Mutating a minibinder against YceD

The binder covers a surface of YceD, the large ribosomal RNA subunit accumulation protein of Gammaproteobacteria, where hydrophobic side chains on helices and loops lie among acidic residues and beside several strands.

Target sequence: MSNGLIPDYIEPYKLADRNITYKGSITLADLPRLHEALATDEVSIDVEVVFKRGEQKQALMSIMLDAKVCLVCQRCLDIMTFCTAGTYHYMFMADEKEEVLLPEGYDALELGVKDPFDLKVLIEDELLLALPIIPIHELNECQQLVKLDEPEPIETEVKRSNPFSVLAQLKRDPKA

Starting minibinder, 68 residues: MTEEEALKEGQKLMKKYGLSEIVYKFFLKKWRLLMKGQESFSEEVKKYVMKSIYRRLKEQIEELAKQQ

Predicted complex (target, then binder):
């Protein structure tokens, strides 16, 4: 098990031969397209990538993503937290004819046996695709309900207010 | 499917369903960001990634249309 770092470029066929697993976090510095899509830098993106050979010797990769990001709600224009978790399955094939071996629920990727593959770009694609086109808070989660909050029109100053600064002065209680 | 063909099909779906200009604007932003990444892939990889991207975006557009 490889800790801490998710690699940029991989050789998936070799990793599948060795049953390699990567597990770690990714920062926005590695995901500039996602960064551009988010409202703030406050994120957590946890990734696990598993490589194996399938029953018919296919080179298989599974990516588990668990992300929390911040977006701008298009209803209230405030920041919202968006959580997404998913598992994405791929089969690498050196020749299009191998597509007949594609398991259900897998997406095919054509890649030569010794060619490097840009793993973080694919992860970034999956995260971008997981974002809603129009982000909106779940029902009743918008904090700025325009029609509301009128209970006390801000007579808050009343509470601190002052006409009785003189009283505050008395409260300093000389004698007392 | 090519990047241009997928974009034209997506725009066609949004026009077909009468989705608003703000939805279109956000779709184009998402589209642009996705396409920037495809430059890192070989043509062989890109061919298959584009199939997945189009399928997923089409599903999202169709889902938005149901909410109207």
């Amino acid at each position: 098990m490889s800790n801490g770092l998710i690699p940029d470029y991989i050789e998936p066929y070799k990793l599948a031969d060795r049953n390699i697993t990567y597990k770690g976090s990714i920062t926005l510095a590695d995901l500039p397209r996602l960064h551009e899509a988010l409202a703030t830098d406050e994120v957590s993106i946890d990734v696990e990538v598993v490589f194996k050979r399938g029953e018919q010797k296919q080179a298989l990769m599974s990516i588990m993503l668990d992300a929390k990001v911040c977006l701008v709600c298009q209803r209230c224009l405030d920041i919202m937290t968006f959580c997404t978790a998913g598992t994405y399955h791929y089969m690498f094939m050196a020749d299009e004819k191998e597509e007949v071996l594609l398991p259900e629920g897998y997406d095919a990727l054509e890649l030569g046996v010794k060619d490097p593959f840009d793993l973080k770009v694919l992860i970034e694609d999956e995260l971008l695709l997981a974002l809603p086109i129009i982000p909106i808070h779940e029902l009743n989660e918008c904090q700025q309900l325009v029609k509301l909050d009128e209970p006390e029109p801000i007579e808050t100053e009343v509470k601190r207010s002052n006409p009785f600064s003189v009283l505050a002065q008395l409260k300093r209680d000389p004698k007392a | 499917m090519t990047e241009e063909e997928a974009l034209k099909e997506g725009q066609k779906l949004m026009k077909k369903y009468g989705l608003s200009e703000i939805v279109y604007k956000f779709f184009l932003k998402k589209w642009r960001l996705l396409m920037k990444g495809q430059e890192s892939f070989s043509e062989e990889v890109k061919k298959y990634v584009m199939k997945s991207i189009y399928r997923r975006l089409k599903e999202q557009i169709e889902e938005l249309a149901k909410q109207q």

The binder's helix 2 meets target R33, E36, L128 and L129 and the loop carrying I133 and I134. Helix 3 also reaches target L129 and faces the strand from D107 to E110. All structures and binding effects here are computed, and only experiments could confirm them. Mutations always refer to the binder, and each mutant is built on and compared with the incumbent, the best design so far.

1. What does F26→S + K29→Q + L33→M + Q38→Y do to the starting design? Result: Predicted binding is greatly reduced. Serine at 26 keeps target I133 but loses Q74 and I134, while methionine at 33 gives up target E36 and L128. The binder shifts, and its F41 leaves target F117 and V121. Lost hydrophobic contact is a likely cause, though no single mutation can be blamed.

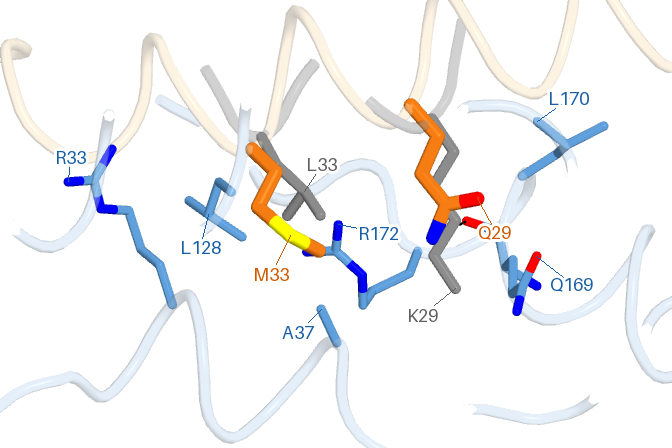
L33→M and K29→Q near target R33, A37, L128 and Q169, with the old binder laid onto the new pose (old side chains gray, new ones orange, target residues blue). Only one of the repeated predictions is pictured each time, with dashes for its possible hydrogen bonds; only those that persist from model to model count as bonds in the text.

2. How does V45→E + L57→F fare? Result: This mutant is expected to be a much weaker binder. The original valine rests against target F117 and the leucine against target L129. The mutant cannot be placed reliably, so its contacts are unknown, but a charge beside an aromatic ring and extra bulk at 57 could each be costly.

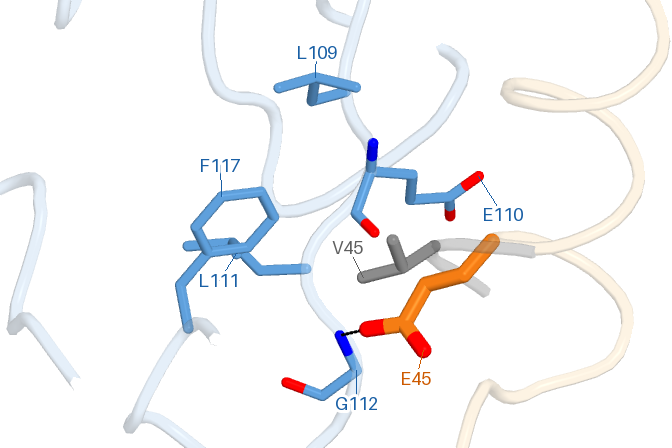
V45→E near target L109, L111 and F117.

3. What follows from K30→E + L34→H + S40→T + E44→M? Result: Predicted affinity decreases sharply, and no dependable pose emerges. In the incumbent, K30 hydrogen-bonds to the backbone of target L128, L129 and L131, and L34 lies against target D125, L128 and L129. Glutamate cannot donate those bonds, and histidine may be too polar to replace the leucine.

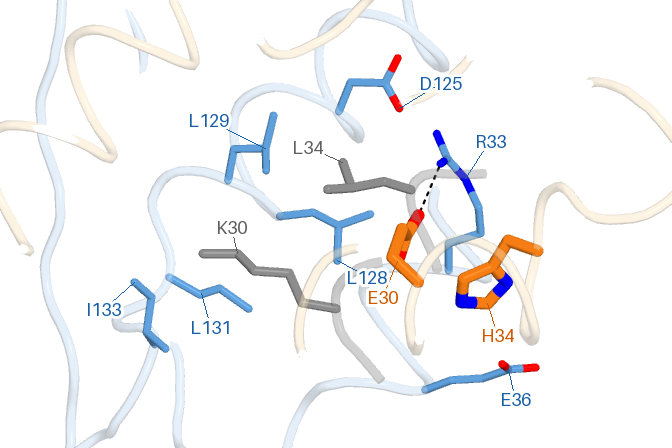
K30→E and L34→H near target D125, L128, L129 and L131.

4. Does S40→V + R56→Y help or hurt? Result: The pair is expected to hurt badly. Binder S40 normally touches target V121, while R56 forms a salt bridge with target E126 and lies along Y88 and L129. Tyrosine has no positive charge to offer, which may matter, but the mutant's placement is too uncertain to tell.

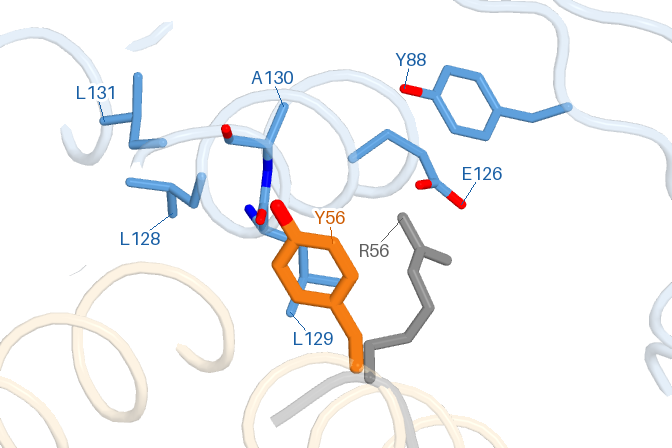
R56→Y near target Y88, E126 and L129, with the mutant laid onto the incumbent's pose.

5. What happens with F26→A + R32→N + G37→E + V45→H? Result: The mutant is far inferior by the score. Alanine at 26 loses target Q74 and I134, and asparagine at 32 drops the salt bridge to target E36. Histidine at 45 trades target F117 for V121 and a hydrogen bond to D125. As the pose shifts, binder V23 also leaves target I134, and the losses apparently outweigh the gains.

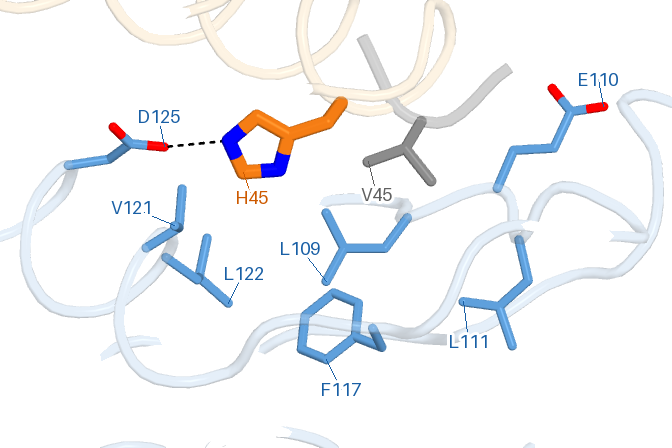
V45→H among target F117, V121 and D125.

6. How does V23→L + L33→Q compare? Result: Predicted binding is reduced. Leucine at 23 retains target I134 and adds L167. Glutamine at 33 keeps the backbone hydrogen bond to target R33 but loses the leucine's fit against R33, E36, A37 and L128. That makes the polar side chain at 33 the likelier cause.

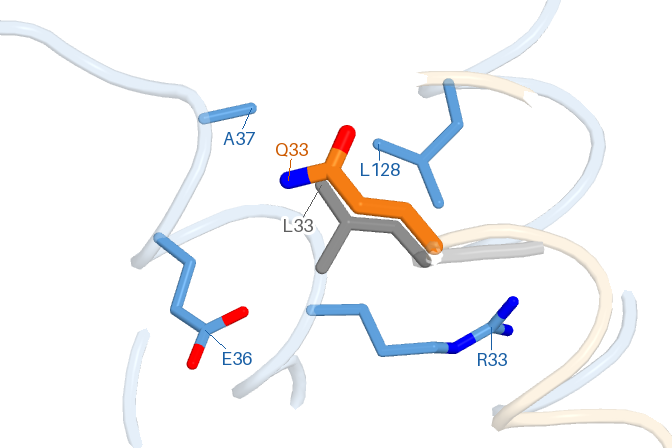
L33→Q beside target R33, E36, A37 and L128.

7. What is the effect of R32→Y + L33→V + F41→L + E44→N? Result: Predicted affinity decreases steeply. Position 32 loses its salt bridge to target E36, and the shorter valine at 33 no longer reaches target E36 or A37. Leucine at 41 loses the ring's contacts with target F117, V121 and L122. These losses may add up.

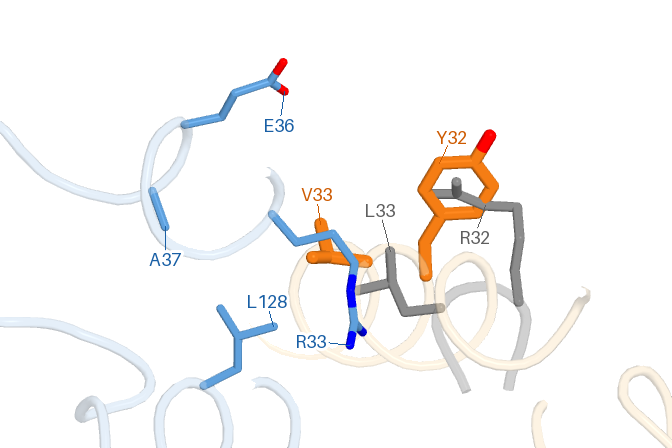
L33→V and R32→Y beside target R33, E36, A37 and L128.

8. What does I22→L + F26→N + E39→K + F41→Y bring? Result: Predicted binding is improved, and this mutant replaces the starting design as the incumbent. Leucine at 22 settles against target I134, which isoleucine only grazed. Asparagine at 26 gives up target Q74 and I134 but hydrogen-bonds to the I133 backbone. Tyrosine at 41 keeps target F117 and V121 and bonds to D125 and the L122 backbone. Binder K39 has no steady partner, and in the shifted pose binder Q38 releases target D125. The new hydrogen bonds plausibly contribute, but the credit belongs to the set.

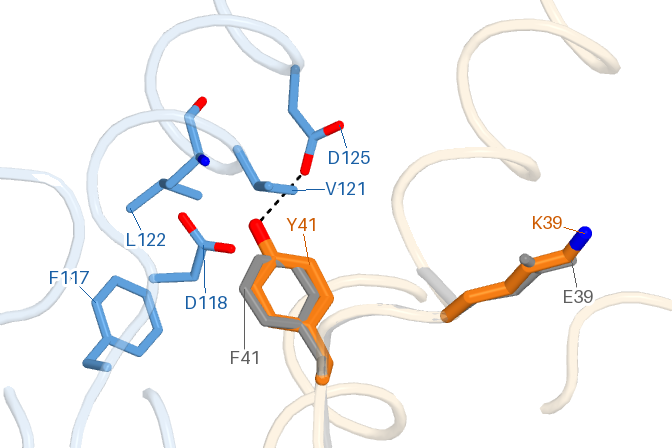
F41→Y and E39→K, shown with target F117, V121, L122 and D125.

9. How does Y41→I + E44→K fare? Result: Predicted binding is essentially unchanged, so the incumbent stays. Isoleucine loses the tyrosine's hydrogen bonds and only brushes target V121, while lysine at 44 still touches target E110. The pose shifts and binder Q38 regains its bond to target D125, which may compensate, as may removing a negative charge beside E110.

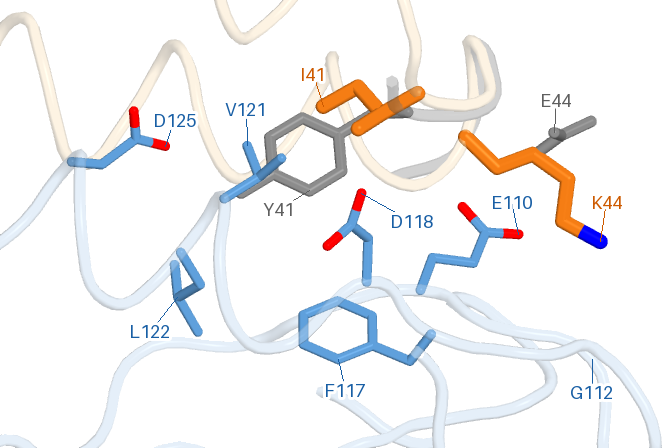
Y41→I and E44→K near target E110, F117, V121 and D125.

10. What comes of Y41→N + S52→D + R56→A + L57→Y? Result: A much weaker binder is expected. Aspartate at 52 replaces a hydrogen bond to target D107 with a nearby like charge, and alanine at 56 removes the salt bridge to target E126. Both seem ill suited to this acidic surface. Position 41 also loses steady contact, and tyrosine at 57 scarcely reaches target L129.

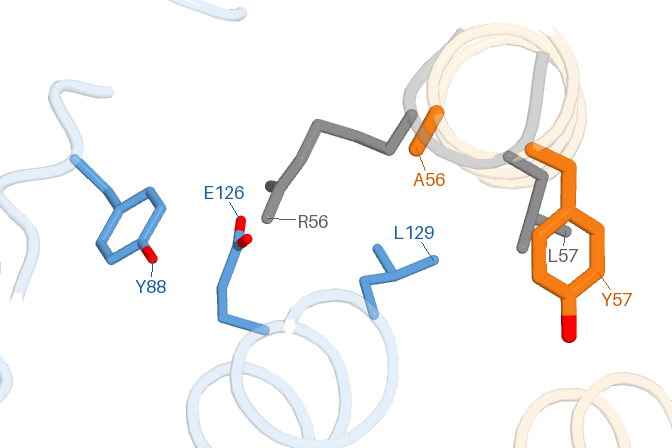
R56→A and L57→Y near target Y88, E126 and L129.

11. Does W31→F + V49→T help or hurt? Result: The mutant is superior by the score and becomes the incumbent. The contacts do not explain why. Neither residue at 31 holds a steady contact with the target, and threonine at 49, like valine, only skims target L109. The pose shifts, and binder V45 even loses target L111 and F117.

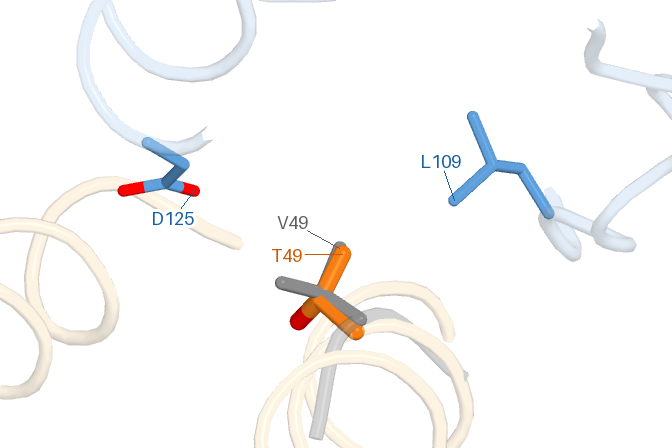
V49→T near target L109 and D125.

12. What happens with L19→A + L64→A? Result: Predicted affinity stays about level, and neither mutation is kept. Position 19 has no steady target contact either way. Alanine at 64 loses target I133, but binder Q60 now touches that residue, perhaps covering for it.

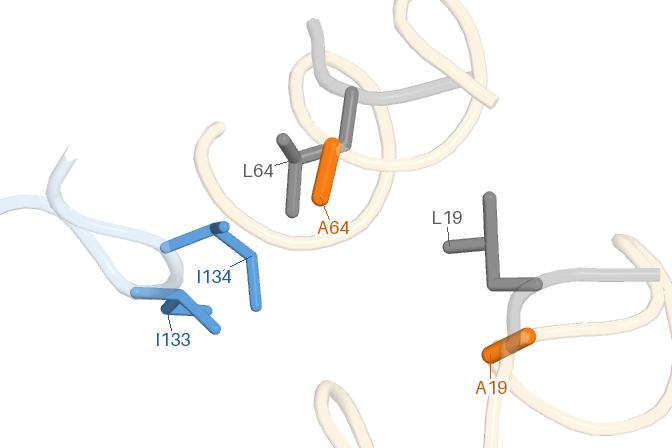
L64→A and L19→A, shown with target I133 and I134.

13. How does L22→I + Q60→N compare? Result: The two designs are about equal by the score, so the incumbent remains. Isoleucine at 22 still meets target I134. Asparagine at 60 preserves the hydrogen bond to the target's L129 backbone and adds contact with I133, although binder K30 loses its own bond to L129. These conservative swaps appear to do much the same job as the residues they replace.

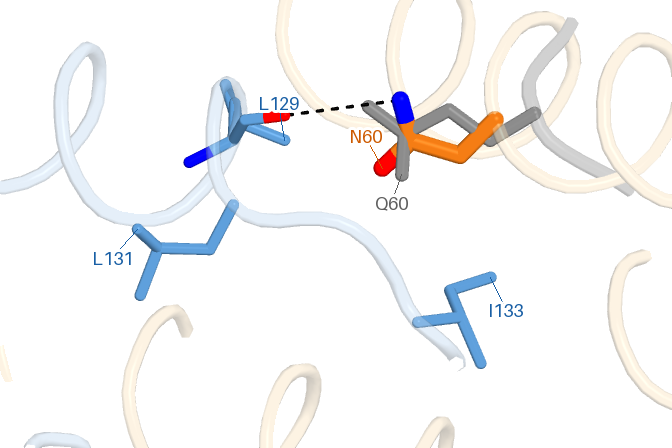
Q60→N beside target L129, L131 and I133.

14. What is the effect of N26→Q + Y41→A + S52→M + R55→K? Result: Predicted affinity decreases. Glutamine at 26 touches target I133 and I134 without the backbone hydrogen bond, and alanine at 41 has no steady contact. Methionine at 52 and lysine at 55 give up the hydrogen bond and salt bridge to target D107. Gains elsewhere, such as binder F27 against target I133, seem insufficient to replace these polar links.

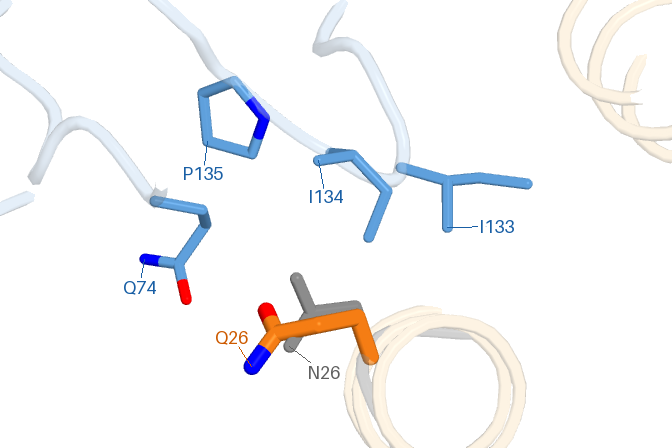
N26→Q near target Q74, I133 and I134.

15. What follows from L33→F + L34→Y + S52→T + L64→E? Result: The combination is expected to hurt greatly. Phenylalanine at 33 keeps its backbone bond to target R33 but no longer nestles against it. Tyrosine at 34 loses target D125 while bonding to the backbone of L128 and L129, and threonine at 52 loses the hydrogen bond to target D107. The rings may fit less well than leucines, but these mixed changes only partly explain so large a drop.

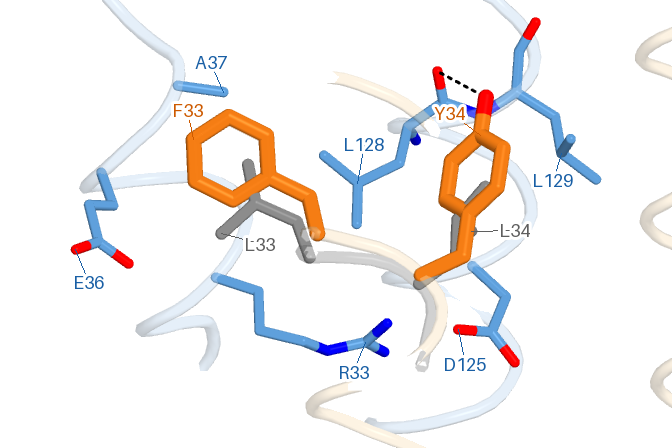
L33→F and L34→Y among target R33, E36, D125, L128 and L129.

16. What does Y41→F + I53→Y bring? Result: Predicted binding is about unchanged, and the pair is not carried forward. Phenylalanine at 41 lies against target F117, V121 and L122 but lacks the hydroxyl for hydrogen bonding. Tyrosine at 53 bonds to target D125 and rests on L129, both of which isoleucine hardly reached, so one tyrosine may stand in for the other.

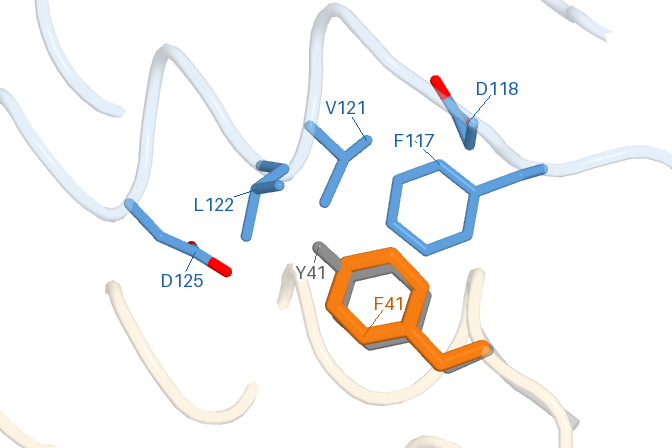
Y41→F beside target F117, V121, L122 and D125.

17. What comes of L34→M + G37→L + T49→V + Q60→E? Result: Predicted binding is greatly reduced, and the binder adopts a different pose. Methionine at 34 keeps target L129 but loses D125 and L128. Leucine at 37 now lies against target D125 and L129, and glutamate at 60 bonds to the backbone of target I133 instead of L129. Bulk in place of glycine may force the rearrangement, though it is not tested alone.

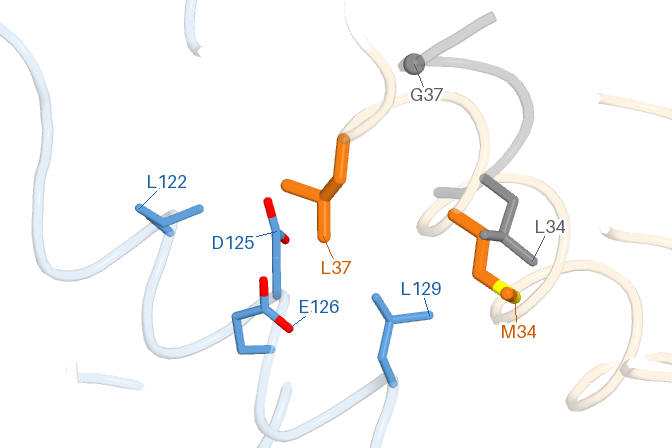
L34→M and G37→L near target L122, D125 and L129, with the old binder laid onto the new pose.

The best design overall is mutant 11, which carries I22→L + F26→N + W31→F + E39→K + F41→Y + V49→T relative to the start. Its interface is predicted with confidence.

Final sequence: MTEEEALKEGQKLMKKYGLSELVYKNFLKKFRLLMKGQKSYSEEVKKYTMKSIYRRLKEQIEELAKQQ

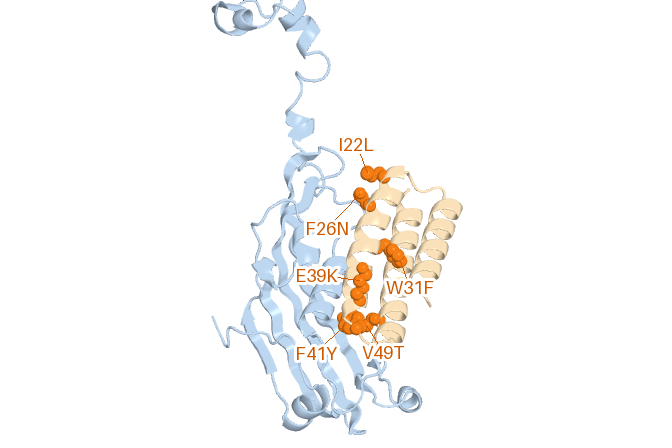
The final complex, with the target pale blue, the binder pale orange and the side chains that differ from the start as orange spheres.

What does this target want from a binder? The predictions favor a hydrophobic center, with leucines at binder positions 33, 34 and 57 covering target A37, L128 and L129, and aliphatic residues at 22 and 23 against target I134. Around it they favor hydrogen-bond donors for the target backbone: lysine at 30, asparagine at 26, and glutamine or asparagine at 60. An aromatic ring at 41 suits target F117 and V121, though isoleucine is tolerated alongside E44→K. Along helix 3, the favored design keeps Y48 against the target's strands and meets target E96, D107 and E126 with K47, S52, R55 and R56.

The predictions disfavor mutants that replace L33 or L34, put acidic residues at 30, 45 or 52, remove the charge at 56, or add bulk at 37. Because every mutant combines mutations, these preferences for individual positions remain inferences.